Researcher: The target is a phage protein from Eubacteriales, possibly a single domain of it. Where does the binder sit?

Modeller: The 67-residue minibinder lies against strands of the target's sheet, a neighbouring loop and the start of the first helix. All structures and binding outcomes here are computed, with no affinity measurements behind them.

Researcher: The target sequence is: MNVNQKIENALSDLVAGNIWPLACPLEEKPNTFAVYMIERTTPADYGDDSHSEWIQHLEITWFSRSASGSKRKPVNYLAAEEKIIAALETAGFTVKNSIPGYEGDTGYTTCTITFCIRKEQ

The starting binder, our first reference, is: MERTYESGDLRLEVEAKGNRLRFRFRPGSESEYREAEFPASKRRELRDKPNDLEEVIEYLYRLSERQ

Folding the sequences together gives this model.
């Protein structure tokens, strides 16, 4: 199972299956979804010239917004963040950082989580 | 909606329009930006090949030469 499949398997239920590499391809974006990418691959040991082991560095950005309307509560991103981090750790990833954000043009609250894993052969 | 990914000198911008993904990317700091489109039917390739940013840009560069 490749690393993209591991990410999707770990997180799919948290976003109702709305998880994709790079960008959401749907014309009508779901109220909740995530996109991910492998930022770079680096050697596992800086003192070892062999480079037989590699670390994959990844990011995922979680997006959430209320449906338009007068009765929606604000999105509780802290609870979602905790669940995403826990799911990634359970799947064998090491979580590095979590940065909240907001897309003013679209109204999404965002959370970008960076994480890594040793590349399997 | 537009996503921007950067690592070192590499930059990739992704926008979903209709049933296509449109890419604007730079393979190196000295290169001009290029564009490519990736139909929704090909998004499975992105999931099945766990390419990092450099490898994605290289693939898109070759795709842009064919478009």
């Amino acid at each position: 199972m490749n690393v993209n499949q591991k990410i999707e398997n770990a997180l799919s239920d948290l976003v109702a299956g709305n998880i994709w590499p790079l960008a959401c391809p749907l014309e009508e974006k779901p109220n909740t979804f995530a996109v991910y990418m492998i930022e770079r691959t680096t050697p596992a040991d800086y003192g070892d010239d062999s480079h037989s082991e590699w670390i994959q560095h990844l990011e995922i950005t979680w997006f959430s917004r209320s449906a338009s309307g007068s009765k929606r509560k604000p999105v509780n991103y802290l609870a979602a963040e905790e669940k995403i981090i826990a799911a990634l750790e359970t799947a064998g990833f090491t979580v590095k950082n979590s940065i909240p954000g907001y897309e003013g043009d679209t109204g999404y609250t965002t959370c970008t989580i960076t994480f890594c894993i040793r590349k399997e052969q | 909606m537009e996503r921007t990914y950067e690592s070192g000198d590499l930059r990739l911008e992704v926008e979903a329009k209709g049933n296509r993904l449109r890419f604007r990317f730079r393979p190196g700091s000295e290169s001009e930006y290029r564009e490519a489109e990736f139909p929704a039917s090909k998004r499975r390739e992105l999931r099945d090949k766990p390419n990092d940013l450099e490898e994605v840009i290289e693939y898109l560069y070759r795709l842009s030469e064919r478009q």

What happens with V14W and R47N in the binder?

Modeller: Predicted binding is greatly reduced. Binder V14 in the second strand rests on target A23, while helical R47 touches target E8 and hydrogen-bonds to N4 through its backbone. The variant has no reliable pose, so neither change can be singled out.

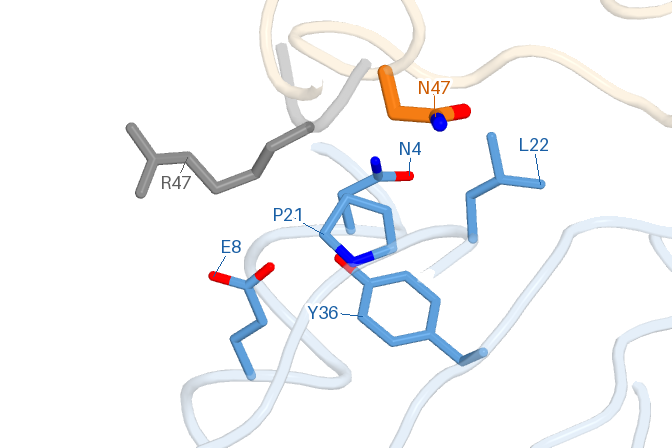
R47N near target N4 and E8, with the old side chain gray, the new one orange and target residues blue. Each close-up shows one of several predicted models, with close polar atoms joined by dashes; the discussion ignores those that don't recur across predictions.

Researcher: And R3Q, in the first strand?

Modeller: Predicted binding is improved, making this the reference. The arginine lies against target V35, T61 and F63, with a hydrogen bond to T61 and a salt bridge to E103. Glutamine trades these for target A23, and binder M1 gains target F63. A shorter, neutral residue may suit this partly hydrophobic patch better.

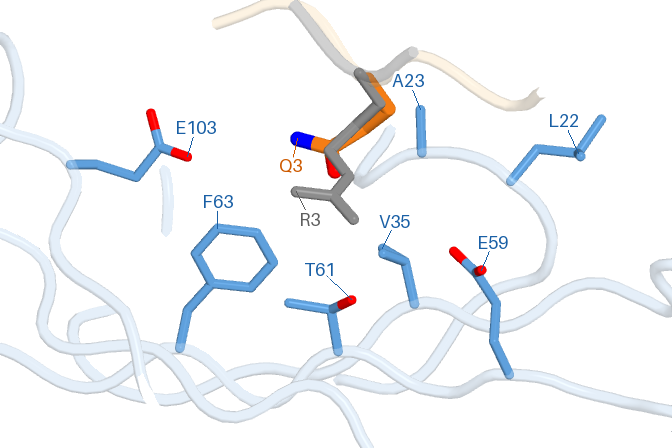
R3Q with target A23, V35, T61, F63 and E103.

Researcher: What about A16R with K49N?

Modeller: The pair reduces predicted binding. Alanine in the second strand touches target P25; arginine adds a hydrogen bond to its backbone and reaches L26 and E27. Binder loop position 49 grazes target N4 either way. Binder M1 loses target Y108, but the contacts give no clear explanation.

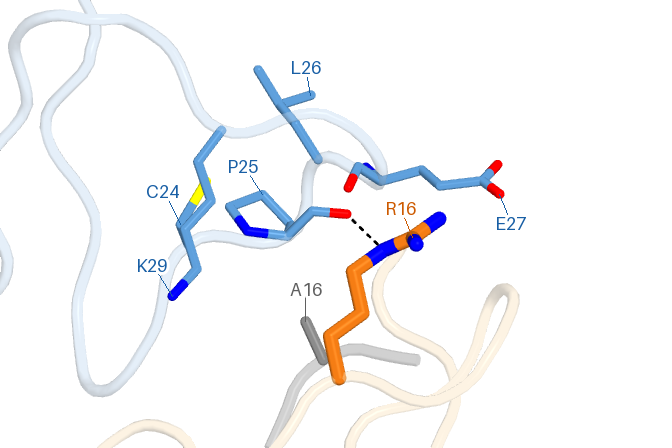
A16R beside target P25, L26 and E27.

Researcher: How does R47H fare?

Modeller: Predicted binding is reduced. Histidine keeps the backbone bond to target N4 and touches P21, but gives up N2, Q5 and E8. Binder L46 and D48 also lose backbone bonds, so the long arginine may help seat this whole helix end.

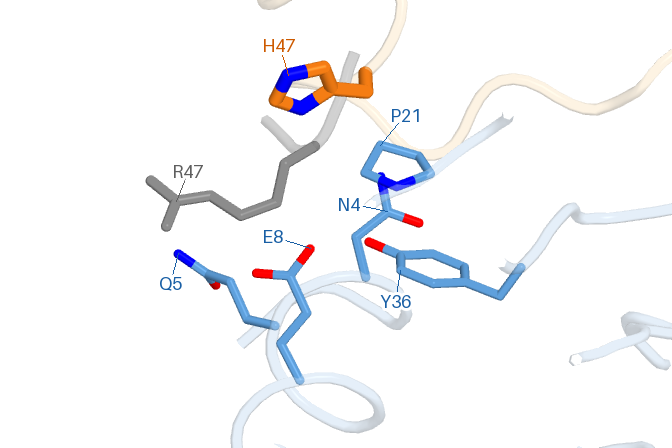
R47H with target N4, Q5, E8 and P21.

Researcher: Next, Y5T and V56I?

Modeller: They sharply reduce predicted binding. Binder Y5, in the first strand, contacts target L22, M37 and E59 and hydrogen-bonds to the L22 backbone; threonine keeps only M37. In the binder's second helix, I56 just brushes target L22. Losing the ring is the likelier cause, though it is not isolated.

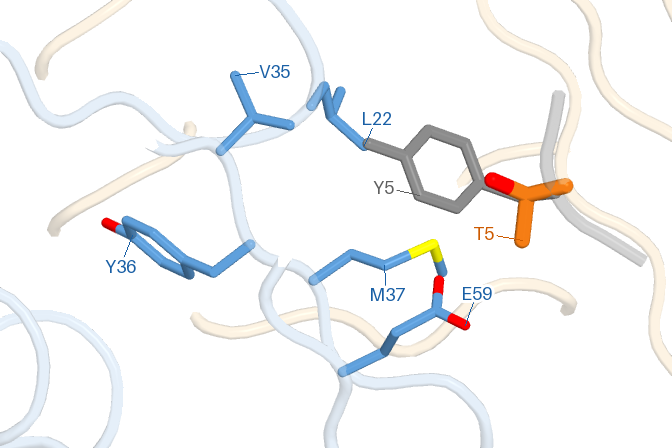
Y5T among target L22, M37 and E59.

Researcher: What does L12Y do in the second strand?

Modeller: Predicted binding is reduced. Leucine grazes target L22, whereas tyrosine finds no lasting contact. Binder V14 and A16 slip off target A23 and P25, suggesting that the ring displaces the strand.

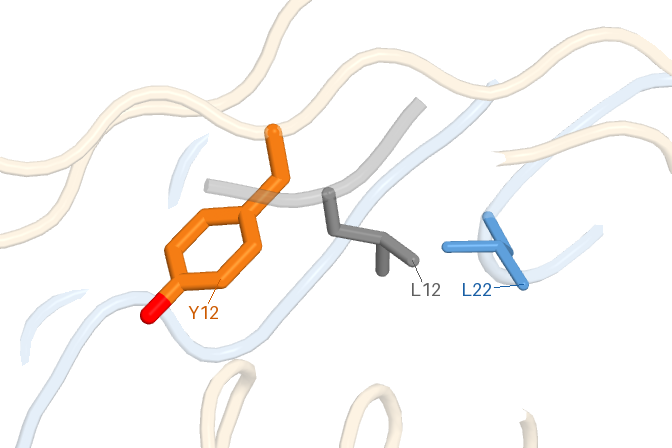
L12Y near target L22.

Researcher: And Y5W, E6R and N51D together?

Modeller: With these, predicted binding is improved, and all are carried into the reference. Tryptophan keeps tyrosine's contacts, including the bond to the target L22 backbone, and adds V35 and Y36. Binder R6 newly grazes target E39, and loop position 51 still only skims target I38. The larger ring plausibly fills the hydrophobic site better, but the credit cannot be separated.

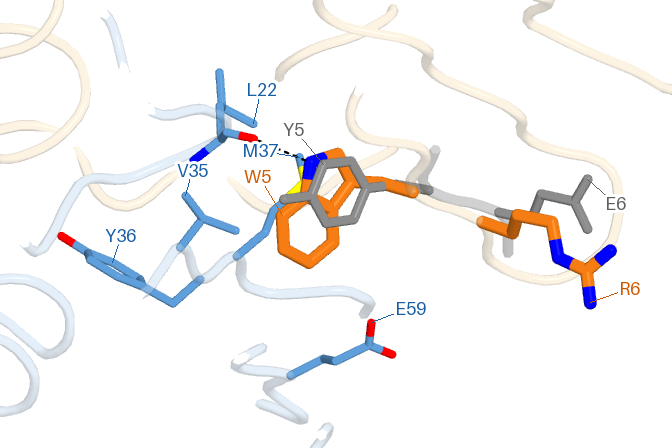
Y5W and E6R with target L22, V35, Y36, M37 and E59.

Researcher: What about the loop changes G18M and K49I?

Modeller: Predicted binding is strongly reduced, with no dependable pose. Binder G18 has a backbone bond to target E27, and K49 skims target N4. The loop may need glycine's flexibility, though either change could be responsible.

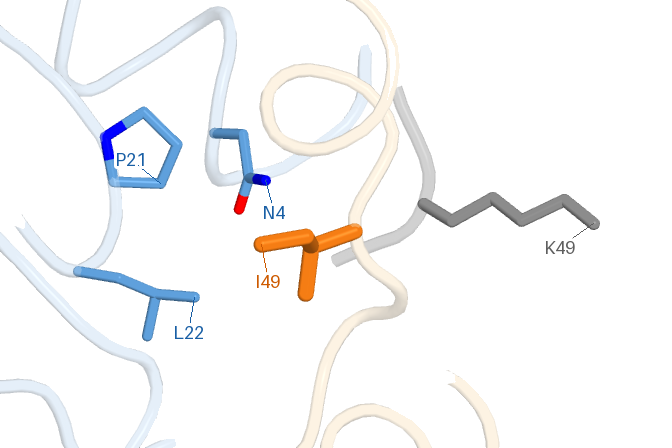
K49I near target N4, P21 and L22.

Researcher: Then W5F, L46E and D52E?

Modeller: Again predicted binding is greatly reduced and the pose is uncertain. Phenylalanine lacks the ring NH that could donate to the target L22 backbone. Binder E46 puts charge where leucine packs on target L22, and E52 lengthens a loop residue bonded to target T41. Any could contribute.

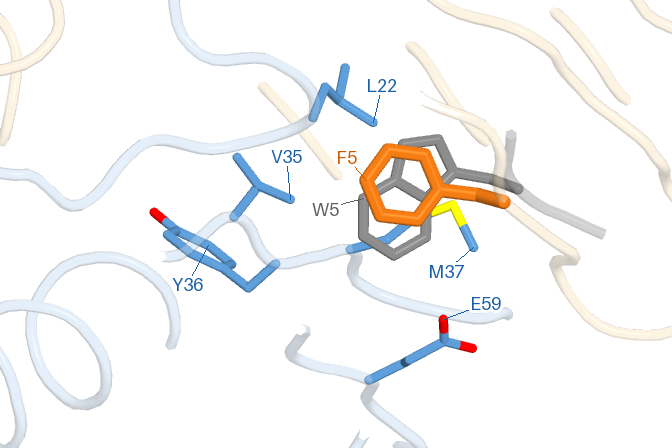
W5F with target L22, V35, Y36 and M37.

Researcher: What does D52N do alone?

Modeller: It reduces predicted binding severely, leaving no trustworthy pose. The aspartate lies against target I38 and R40 and hydrogen-bonds to both the backbone and side chain of T41. Asparagine is similar in size, so the carboxylate's charge and acceptor oxygens probably matter.

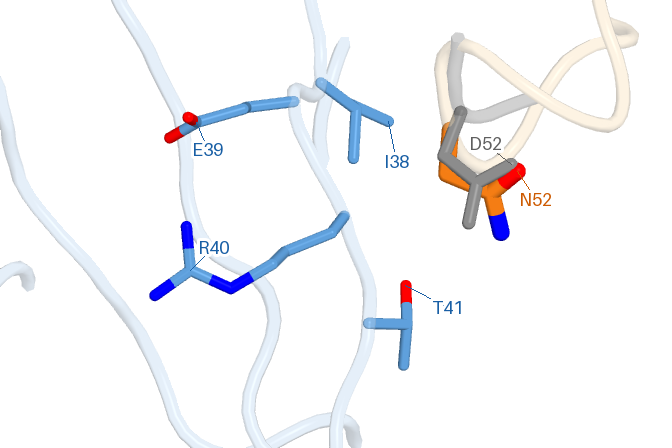
D52N beside target I38, R40 and T41.

Researcher: And S7A, in the first strand?

Modeller: Predicted binding is essentially unchanged, and the reference keeps serine. Its contact with target E39 becomes marginal with alanine, so the hydroxyl seems to contribute little.

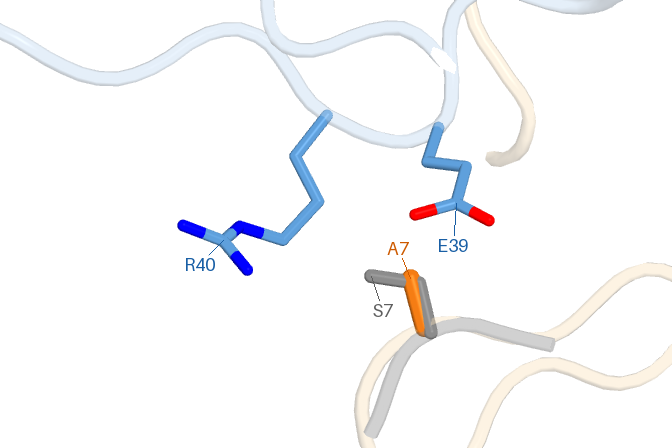
S7A near target E39 and R40.

Researcher: How about R43L and L46I, in the first helix?

Modeller: Predicted binding is improved, and both join the reference. Binder R43 touches target W20 and P25, whereas leucine covers P21, L22 and P25. Binder I46 retains target L22 and the backbone bond to N4, adding P21. Aliphatic side chains seem to suit this proline-rich loop, though neither change is tested alone.

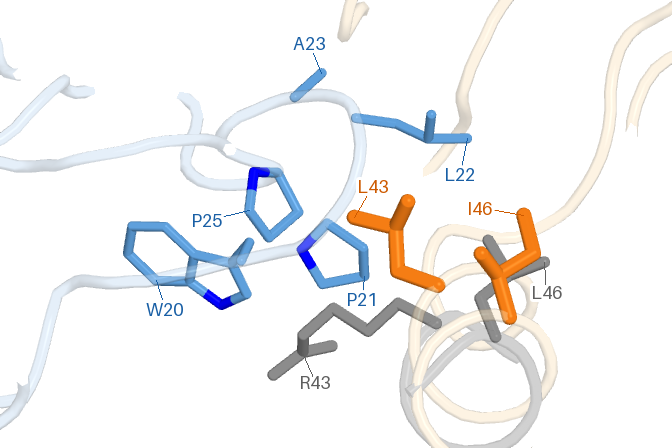
R43L and L46I against target W20, P21, L22 and P25.

Researcher: What follows from D51Y with D52E?

Modeller: Predicted binding is reduced. Binder Y51 only brushes target M37 and I38. Glutamate keeps the bonds to target T41 but loses R40, and binder L43 leaves target P21. The longer acid may shift the fit, although tyrosine could share the blame.

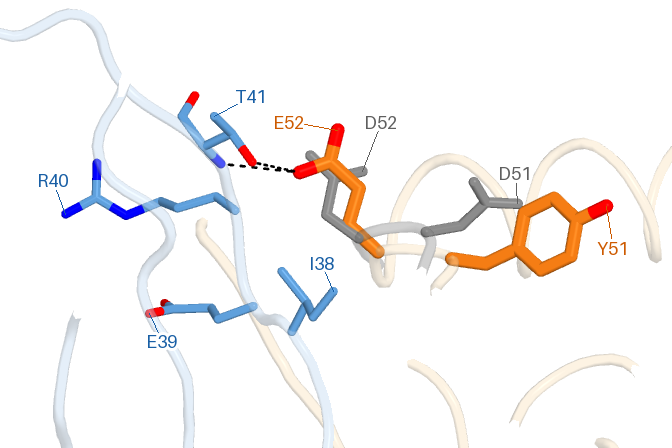
D52E and D51Y with target I38, R40 and T41.

Researcher: And P50Y with L53N?

Modeller: They reduce predicted binding markedly. Binder P50 rests on target N2, while tyrosine makes a backbone bond to N4. Binder L53, in the second helix, packs on target M37 and pairs backbones with I38. Asparagine bonds to the target I38 and E39 backbones but loses M37, and binder W5 leaves target V35 and Y36. The new polar contacts apparently cannot replace that packing.

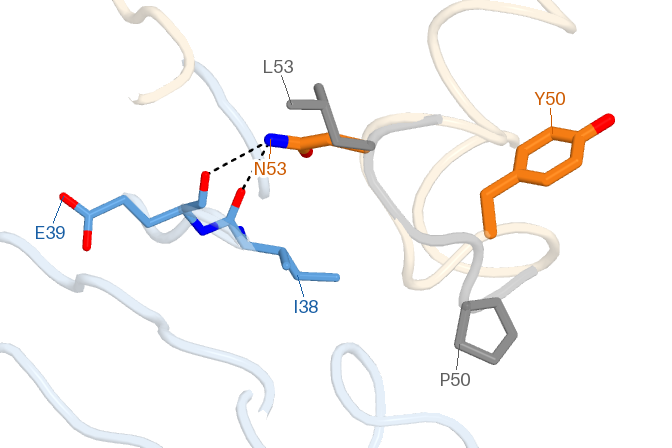
L53N and P50Y with target I38 and E39, the old binder laid onto the new pose.

Researcher: What about K42A, P50A and D51N?

Modeller: Predicted binding is heavily reduced. Binder position 42 stays clear of the target, and 51 remains peripheral. A50 exchanges target N2 for a backbone bond to N4, while binder I46 loses target N4 and P21. Proline may hold the loop in shape, but both its replacements come with other changes.

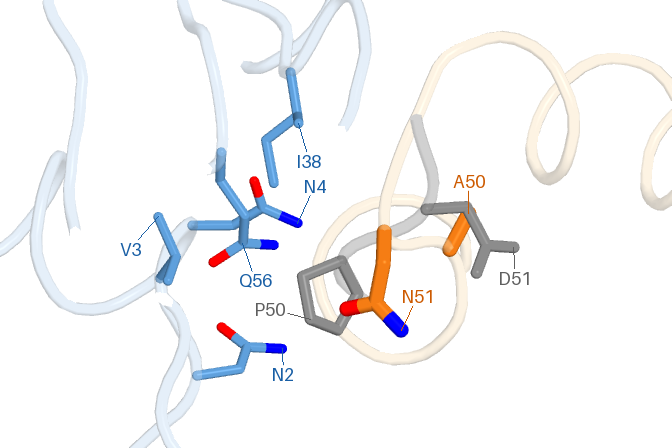
P50A and D51N near target N2, N4, I38 and Q56.

Researcher: Next, Q3E and L53E?

Modeller: Predicted binding is reduced drastically, and no convincing pose emerges. In this reference, binder Q3 touches target A23, V35 and F63, and L53 covers target M37. Both changes bring charge to hydrophobic surfaces, which is probably costly.

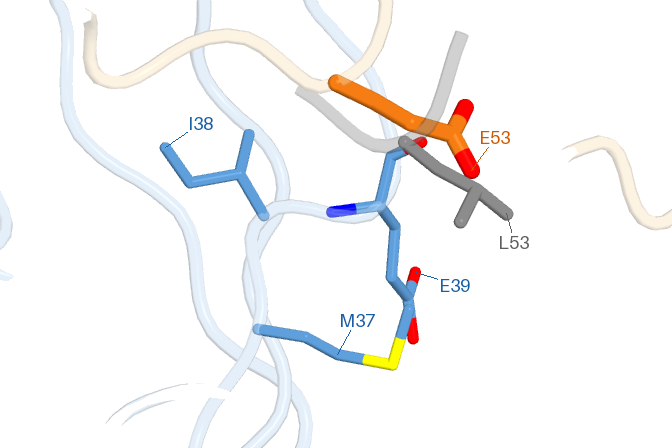
L53E beside target M37, I38 and E39.

Researcher: How does F23R, in the third strand, fare?

Modeller: Predicted binding is greatly reduced. Phenylalanine only grazes target L22, and arginine makes no stable contact. Yet binder A16 loses target P25, and binder D52 its bonds to target T41. Charge here may disturb the binder's own core.

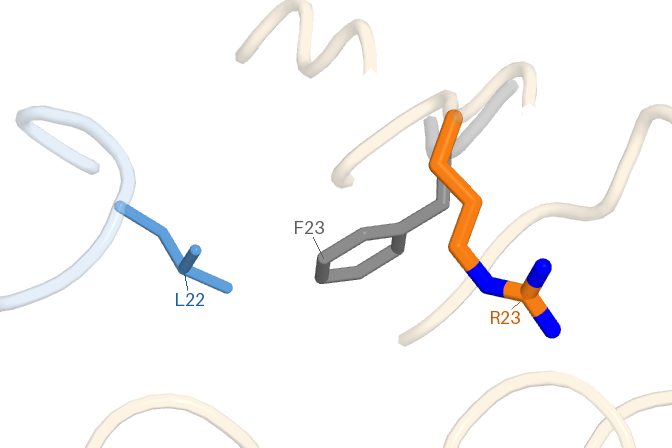
F23R near target L22.

Researcher: And F23I with I46W?

Modeller: Predicted binding is about unchanged, so the reference stands. Binder I23 has no lasting target contact but remains hydrophobic. Binder W46 keeps target L22 and the backbone bond to N4, losing P21. Both sites appear to tolerate another nonpolar shape.

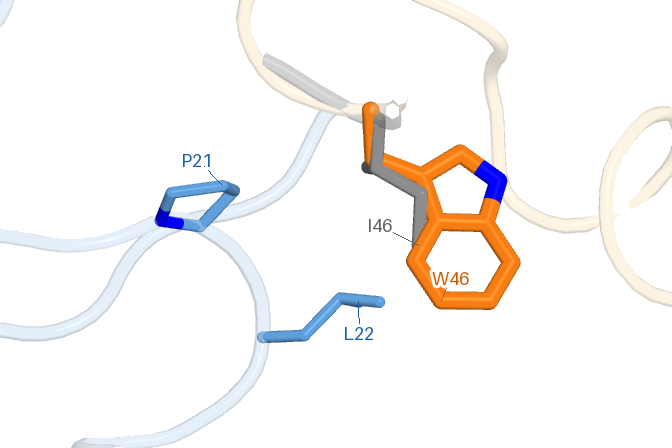
I46W with target P21 and L22.

Researcher: Which design is best overall?

Modeller: The one carrying R3Q, Y5W, E6R, N51D, R43L and L46I. Its predicted binding is greatly improved over the start, with a confidently modelled interface.

Its sequence is: MEQTWRSGDLRLEVEAKGNRLRFRFRPGSESEYREAEFPASKLREIRDKPDDLEEVIEYLYRLSERQ

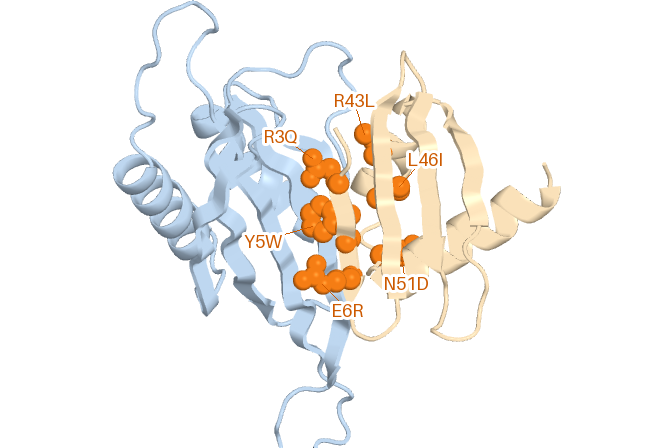
The final complex, with the target pale blue, the binder pale orange and side chains that differ from the start as orange spheres.

Researcher: So what does this target want from a binder?

Modeller: The predictions favor hydrophobic cover around target L22 and M37, bordered by hydrogen bonds. At binder position 5, they favor a large ring that can donate to the target L22 backbone, with tryptophan in the best design. Neutral glutamine suits binder position 3, and nonpolar residues at 43 and 46 suit the target's P21 to P25 loop. Binder L53 covers target M37 and pairs backbones with I38.

At the edges, they favor binder aspartate 52 against target R40 and T41, arginine 47 by target N4 and E8, and probably proline 50. They argue against asparagine at binder position 52, tyrosine at 12 and arginine at 23. Less certainly, because the changes come in groups, they disfavor a small residue at 5 and charged or polar residues at 46 and 53.